# Nanobody designs against a Clostridium butyricum MazG-domain protein

The starting design is a 115-residue nanobody (VHH) that lies across a largely helical surface of the MazG putative catalytic core domain-containing protein of Clostridium butyricum.

Target sequence: MGFEFKKNDLEIKIAGNVFPIDYNEDFQNRCLEFSKKTMAMAEEIGNSSNDAEAVSKTCKYCKEATNTLLGDEKASEKIFANRQEKLTDCIDVISYIFEEVERYKNTEVNKIKNFAKKHTNSNNPQNRQQKRYGKKNR

Starting nanobody: QVQLQESGGGLVQPGGSLRLSCAASGSTSGLFAMGWYRQPPGKQREWVATILYFGGDFYADSVKGRFAISRDNAKNTVYLQMNDLKPEDTAVYYCNALEMFGASWGQGTQVTVSS

Predicted starting complex, target first:
Amino acid sequence: MGFEFKKNDLEIKIAGNVFPIDYNEDFQNRCLEFSKKTMAMAEEIGNSSNDAEAVSKTCKYCKEATNTLLGDEKASEKIFANRQEKLTDCIDVISYIFEEVERYKNTEVNKIKNFAKKHTNSNNPQNRQQKRYGKKNR
Amino acid sequence: QVQLQESGGGLVQPGGSLRLSCAASGSTSGLFAMGWYRQPPGKQREWVATILYFGGDFYADSVKGRFAISRDNAKNTVYLQMNDLKPEDTAVYYCNALEMFGASWGQGTQVTVSS
Repeated sequence: MGFEFKKNDLEIKIAGNVFPIDYNEDFQNRCLEFSKKTMAMAEEIGNSSNDAEAVSKTCKYCKEATNTLLGDEKASEKIFANRQEKLTDCIDVISYIFEEVERYKNTEVNKIKNFAKKHTNSNNPQNRQQKRYGKKNR
Repeated sequence: QVQLQESGGGLVQPGGSLRLSCAASGSTSGLFAMGWYRQPPGKQREWVATILYFGGDFYADSVKGRFAISRDNAKNTVYLQMNDLKPEDTAVYYCNALEMFGASWGQGTQVTVSS
């Protein structure tokens, strides 16, 4: 059984498309950009004159946010190429991206904990407590 | 739907420290970020810091190295530790929480840095 290096940290697969993601500083900056766009969108939607305008703004935001998070300016076009766009579908896509990134992050943290094993005294509550509290939740 | 309760503001001398708290209650399961903005006297509200539930904490350049944002998921509370405070940090500080389709804001807490 051979060893192969991963090409990317994770691959996000949506509607038959594959979007490679490296969990690095560039991705973190894209997530910050996404949060700023969410703030701007919330204000703009709150200023809408009717529900149809609010839905339209939200759908546009969700497509732009998808592109930002995936690092692909045409990601939303690829994802929705063969279907009518619905707001709930756009929401589900963003939610799925977050779920996959969170899953990757939690998996990699657990691998590091398991790999970096020195003798851990299971009878020492302070060591168990330190494992749970000593890592900053970020 | 998310209710935010801020605390920890006050009057402090230059070089001092304050810790702001923001407790979130209500329907919190959809949150993906929390953060802090501030409005200095006579100026527009400006971003200070953001913490993403799925990663990273981020800061405006003017506060990097002096401020630290953190969260306690068990309490649904976000903190802003402010060190080495300067008169230009004087502002009303607002906590916010982000969901997919909206933001919730606190009422703000005054921070005054004056000798």

Residues are numbered sequentially along each chain, not by an antibody scheme. Binder Phe32 in CDR1 rests on target Phe34, Thr38 and Phe98. CDR2 covers target Gln28, Cys31 and Leu32 and reaches Tyr23 and Lys105. CDR3 and nearby framework residues surround target Met39, while the loop's tip extends to Ile91 and Ile94.

All structures and outcomes here come from computer prediction, not from experiment. Each design is compared with the parent sequence, the best one up to that point.

## 1. F54Y/G56K/D57Y/F58A

The F54Y/G56K/D57Y/F58A variant is predicted to bind less tightly than the parent sequence. Among these CDR2 positions, Phe54 originally contacts target Phe98 and makes backbone hydrogen bonds to Tyr23 and Lys105, while Phe58 covers target Gln28 and Leu32. Gly56 and Asp57 have no stable contacts. The variant cannot be placed reliably, so lost packing at 58 is only one possible cause.

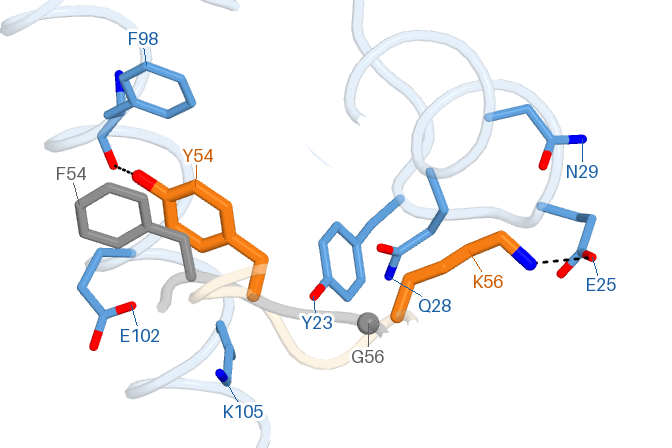
F54Y and G56K near target Tyr23, Gln28, Phe98 and Lys105, with old side chains gray, new ones orange and target residues blue. Here and below, any dashes link polar atoms that lie close in one sampled model; a bond that most other predictions lack is treated as absent in the text.

## 2. M100L/G102S

Once M100L/G102S is made in CDR3, the binder is expected to grip the target more tightly. Leu100 keeps methionine's contacts with target Ile94 and Phe98 and adds Phe34 and Ile91. Ser102, like glycine, only grazes target Ala42. Binder Gly56 gains a backbone hydrogen bond to target Gln28, although the salt bridge from binder Arg45 to target Glu43 disappears. Branched leucine plausibly fills the hydrophobic patch better, but neither mutation is tested alone. Both are carried forward.

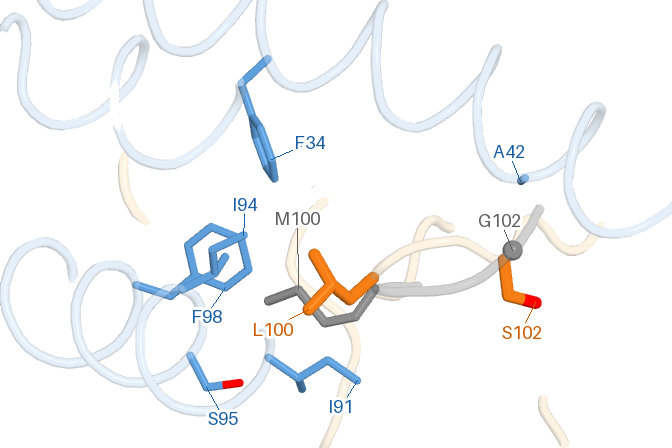
M100L and G102S with target Phe34, Ala42, Ile91, Ile94 and Phe98.

## 3. Y53H/G55Y/N96K/S102W

With Y53H/G55Y/N96K/S102W, predicted affinity falls sharply. In the parent sequence, CDR2 residues Tyr53 and Gly55 form backbone hydrogen bonds to target Lys105 and Tyr23, respectively. CDR3 residues Asn96 and Ser102 lightly brush target Met39 and Ala42. Two large rings replacing small residues might crowd the interface, but no dependable structure emerges to show this.

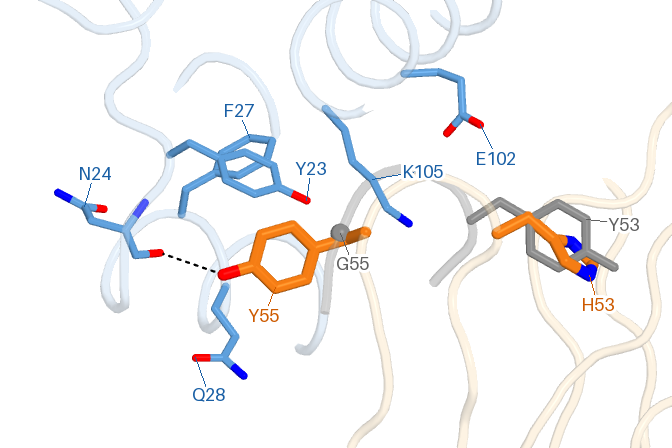
G55Y and Y53H near target Tyr23, Gln28, Glu102 and Lys105.

## 4. L98Y

Under L98Y, modelled affinity goes down. Binder Leu98 in CDR3 sits against target Ser35 and Met39, and the tyrosine variant has no well-defined binding position. The larger ring may be hard to accommodate among this parent's other side chains.

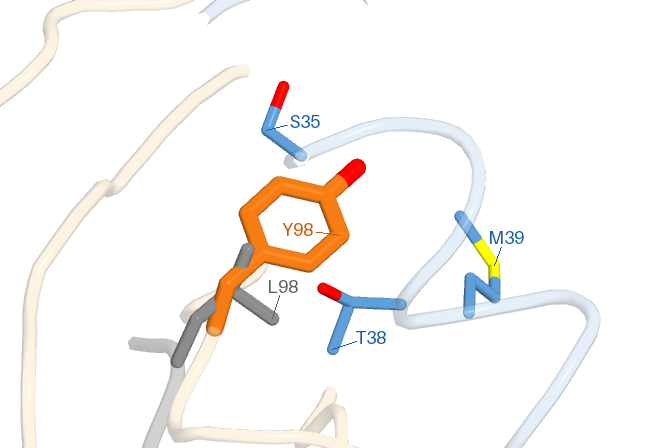
L98Y beside target Ser35, Thr38 and Met39.

## 5. F32I

F32I on the binder lowers predicted binding. Phe32 in CDR1 spans target Phe34, Ser35, Thr38 and Phe98, whereas isoleucine reaches only the phenylalanines. The hydrogen bond from binder Gly56 to target Gln28 also goes. The smaller side chain probably leaves part of the helix uncovered.

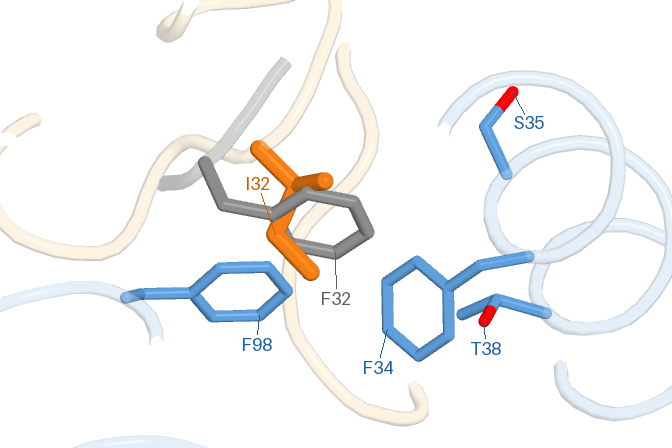
F32I with target Phe34, Ser35, Thr38 and Phe98.

## 6. G55R/A103S

The G55R/A103S variant is predicted to bind far less tightly than the parent sequence. Gly55 in CDR2 had offered a backbone hydrogen bond to target Tyr23, and Ala103 in CDR3 had only skimmed target Met39 and Ala42. Arginine could be repelled by nearby target Lys105, but the variant's placement is uncertain and neither mutation can be singled out.

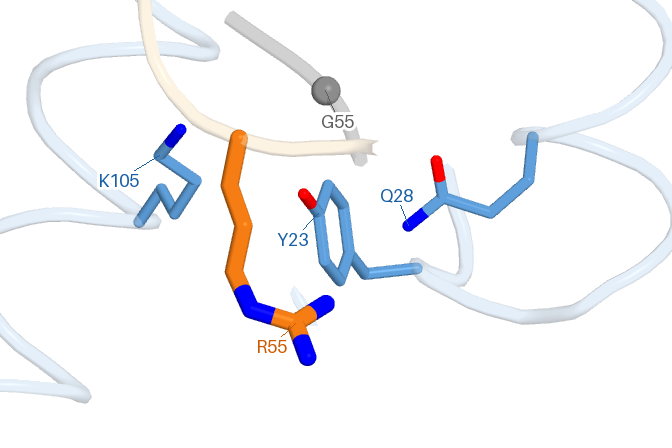
G55R near target Tyr23, Gln28 and Lys105, with the variant overlaid on the parent's pose.

## 7. G55V/L98F

Once G55V/L98F is made, the computed grip loosens. The mutations add bulk where binder Gly55 bonds to target Tyr23 and where binder Leu98 meets target Ser35 and Met39. Valine could restrict the CDR2 turn, or phenylalanine could crowd the helix. Without a trustworthy model of the complex, the cause stays open.

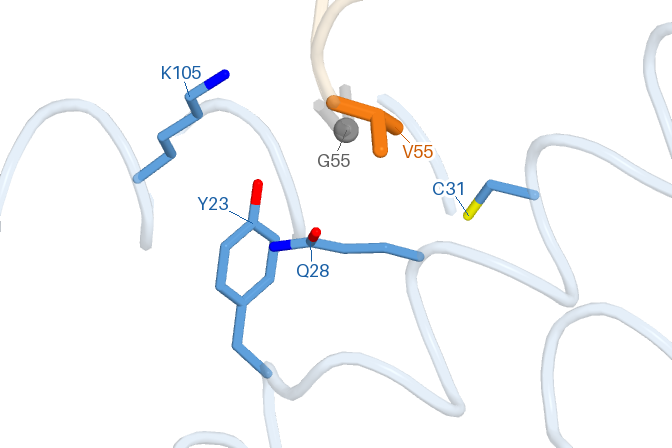
G55V near target Tyr23, Gln28, Cys31 and Lys105.

## 8. F32H

With F32H, predicted affinity falls. Histidine retains the CDR1 contacts with target Phe34, Ser35 and Phe98 but loses Thr38. In CDR3, Leu100 slips away from target Phe34 and Ile91, and Phe101 from target Thr58. As with isoleucine, reduced coverage may be responsible, and a polar ring is probably a poorer partner for the target's phenylalanines.

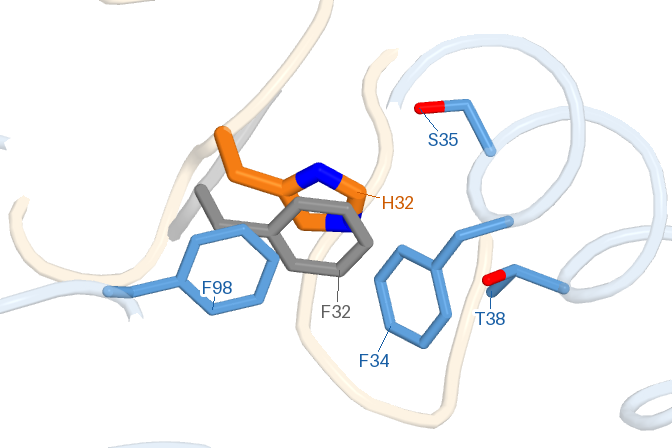
F32H with target Phe34, Ser35, Thr38 and Phe98.

## 9. F54H/G56Y/L98F/F101Y

Under F54H/G56Y/L98F/F101Y, modelled affinity drops steeply. In the parent's CDR2, Phe54 touches target Cys31, Phe98 and Val101, and Gly56 bonds to target Gln28. In CDR3, Leu98 meets target Ser35 and Met39, while Phe101 nestles among target Met41, Ile45, Thr58, Tyr61 and Cys62. Adding polarity at two largely hydrophobic sites may be costly, but the variant cannot be positioned well enough to tell.

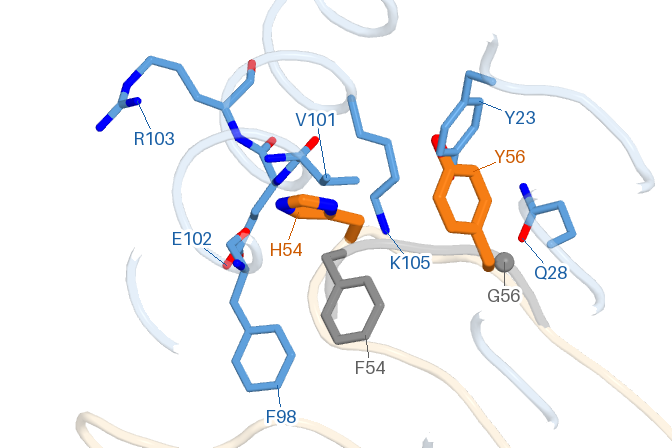
F54H and G56Y near target Gln28, Phe98, Val101 and Lys105, with the variant superimposed on the parent's pose.

## 10. F32I/G56L/L98Y/E99D

F32I/G56L/L98Y/E99D raises predicted binding over the parent sequence. Ile32 again keeps only target Phe34 and Phe98. Tyr98, however, now hydrogen-bonds to target Ser35, including its backbone, and lies against Thr38 and Met39. Leu56 trades glycine's hydrogen bond for packing against target Gln28 and Cys31. Asp99 remains marginal, brushing target Ala42 as well as Thr38.

F32I and L98Y were each unfavorable alone. Tyr98 takes over the Ser35 and Thr38 contacts that Ile32 gives up, suggesting that shrinking one side chain makes room for the other. That pair is not tested separately, and Leu56 may also contribute. All four mutations are kept.

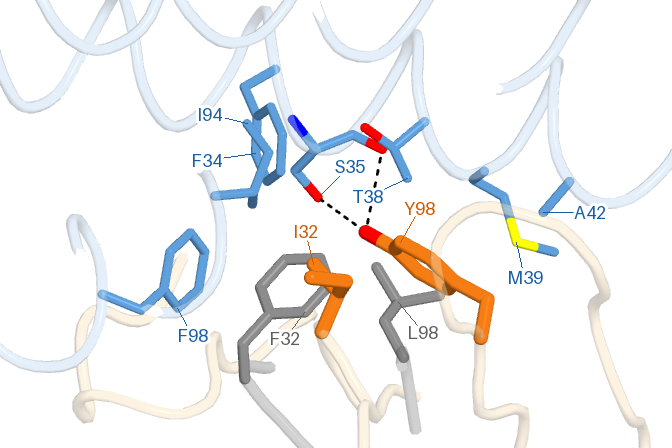
F32I and L98Y with target Phe34, Ser35, Thr38, Met39 and Phe98.

## 11. F101L

The F101L variant is predicted to bind more tightly than the parent sequence. By now Phe101 in CDR3 has lost its packing against target Cys62 and is held by a backbone hydrogen bond with target Gly46. Leucine makes a hydrophobic contact with target Ile91, and binder Tyr53 gains contact with target Glu102. The smaller side chain seems to fit better between these helices, and it is retained.

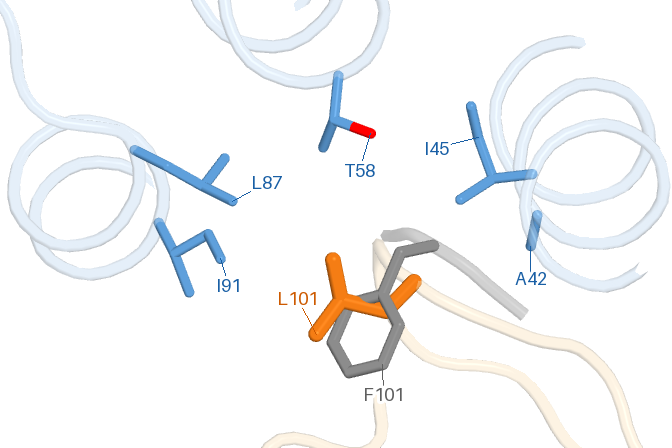
F101L among target Ala42, Ile45, Thr58, Leu87 and Ile91.

## 12. L56V

Once L56V is made, the binder is expected to hold the target much more loosely. Leu56 in CDR2 lies against target Gln28 and Cys31, while valine touches Tyr23 instead. Binder Phe54 picks up the Cys31 contact, apparently without compensating. Both leucine and valine are hydrophobic, so leucine's extra reach is the likely difference.

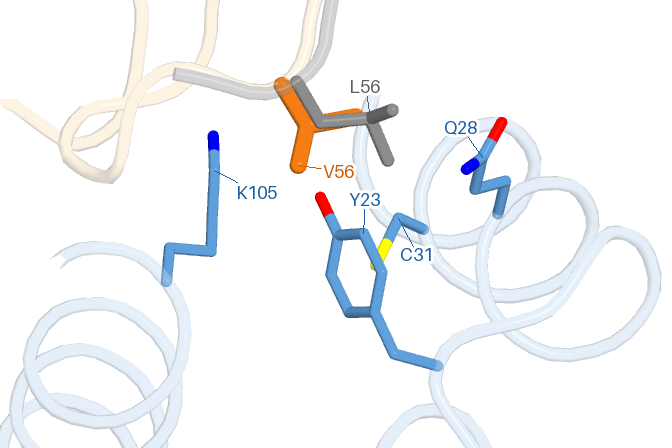
L56V with target Tyr23, Gln28 and Cys31.

## 13. F54Y

With F54Y alone, predicted affinity falls sharply. Phe54 in CDR2 contacts target Phe98, Val101 and Glu102, and its backbone bonds to Lys105. Tyrosine shifts toward target Glu99, giving up Val101 and the hydrogen bond. Binder Ile32 and Tyr53 also lose target Phe98, and Leu52 loses target Cys31. The added hydroxyl appears to displace the ring and unsettle its neighbors.

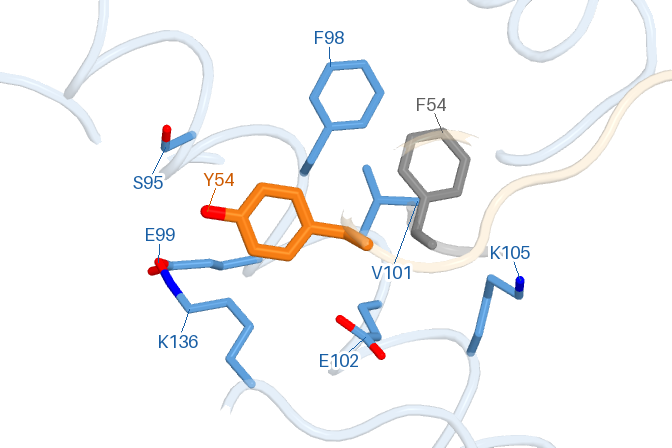
F54Y with target Phe98, Glu99, Val101, Glu102 and Lys105.

## 14. Y53K

Under Y53K, modelled affinity goes up. Tyr53 in CDR2 touches target Phe98 and Glu102, whereas lysine touches only Phe98, so the contacts do not explain the gain. A positive charge may suit the nearby acidic Glu102, although no salt bridge is seen. Lys53 joins the parent sequence.

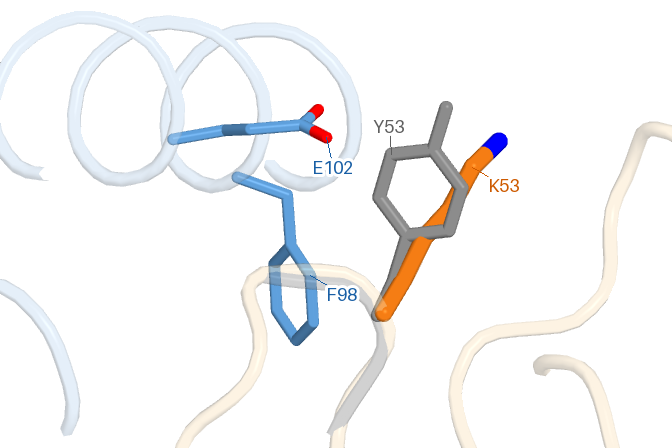
Y53K beside target Phe98 and Glu102.

## 15. G55Q

G55Q leaves predicted binding about level with the parent sequence. Gly55 in CDR2 now only grazes target Lys105. Glutamine forms a backbone hydrogen bond to it, and binder Phe54 gains target Cys31, with no net benefit. Glycine is therefore not essential in this setting, but the mutation is not carried forward.

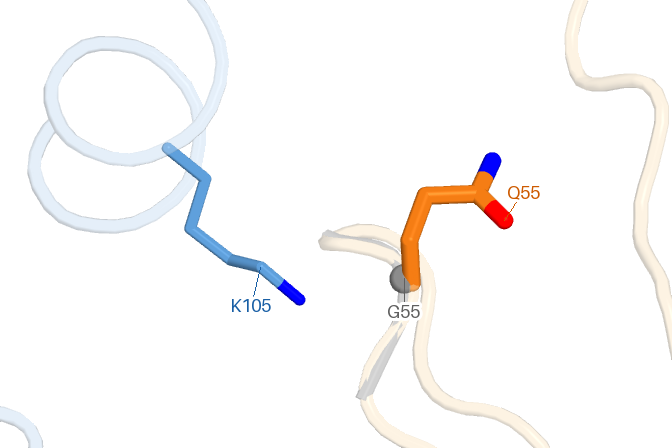
G55Q beside target Lys105.

## 16. F54I

The F54I variant is predicted to bind less tightly than the parent sequence. Isoleucine preserves the target Phe98 contact and the backbone bond to Lys105, but misses Val101 and Glu102. Neighboring binder Leu52 and Lys53 also lose target Phe98. Together with F54Y, this suggests that the site needs phenylalanine's broad, nonpolar ring. Phe54 stays.

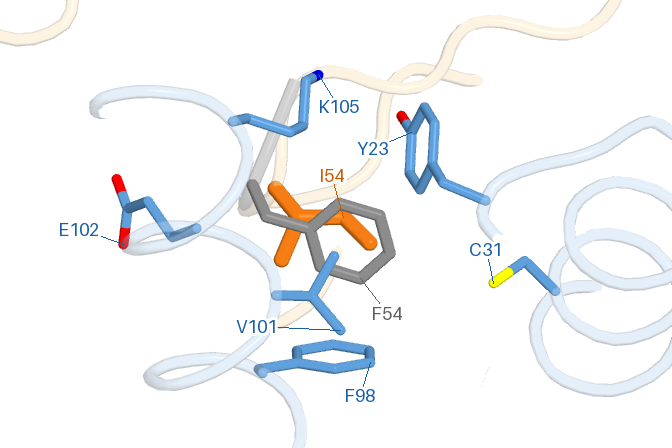
F54I with target Phe98, Val101, Glu102 and Lys105.

## The resulting design and the target's preferences

The best design overall is design 14, which carries F32I/Y53K/G56L/L98Y/E99D/M100L/F101L/G102S. It is predicted to bind far better than the starting nanobody, and its interface is modelled with confidence.

Final nanobody: QVQLQESGGGLVQPGGSLRLSCAASGSTSGLIAMGWYRQPPGKQREWVATILKFGLDFYADSVKGRFAISRDNAKNTVYLQMNDLKPEDTAVYYCNAYDLLSASWGQGTQVTVSS

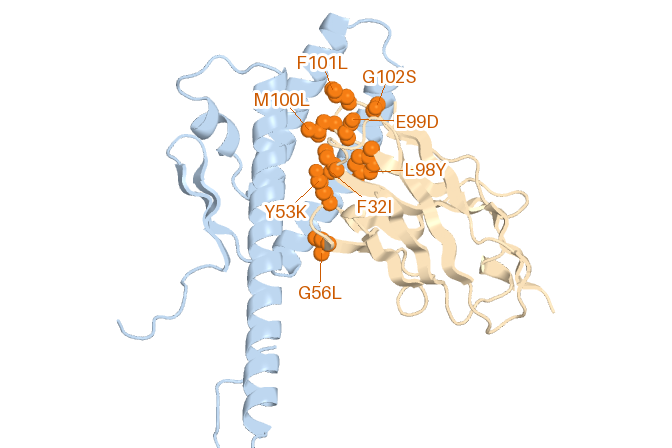
The final complex, with the target pale blue, the binder pale orange and side chains that differ from the start as orange spheres.

The predictions favor close hydrophobic coverage of target Phe98, supplied by binder Ile32, Leu52, Lys53 and Phe54. Binder position 54 does best as phenylalanine, 53 prefers lysine to tyrosine, and 56 benefits from leucine's reach toward target Gln28 and Cys31, beside binder Phe58.

In CDR3, they favor leucines at 100 and 101 against the patch around target Ile91, with Leu101 also making the backbone bond to target Gly46. Binder Tyr98 supplies hydrogen bonds to target Ser35 and joins Asn96, Ala103 and Trp105 around target Met39, but it is favorable only in designs that also carry Ile32, Leu56 and Asp99.

The predictions argue against tyrosine or isoleucine at binder position 54, valine at 56, and shrinking Phe32 or enlarging Leu98 in isolation. Position 55 tolerates glutamine without gain, while tyrosine, arginine and valine there appear only in unfavorable combinations and warrant caution.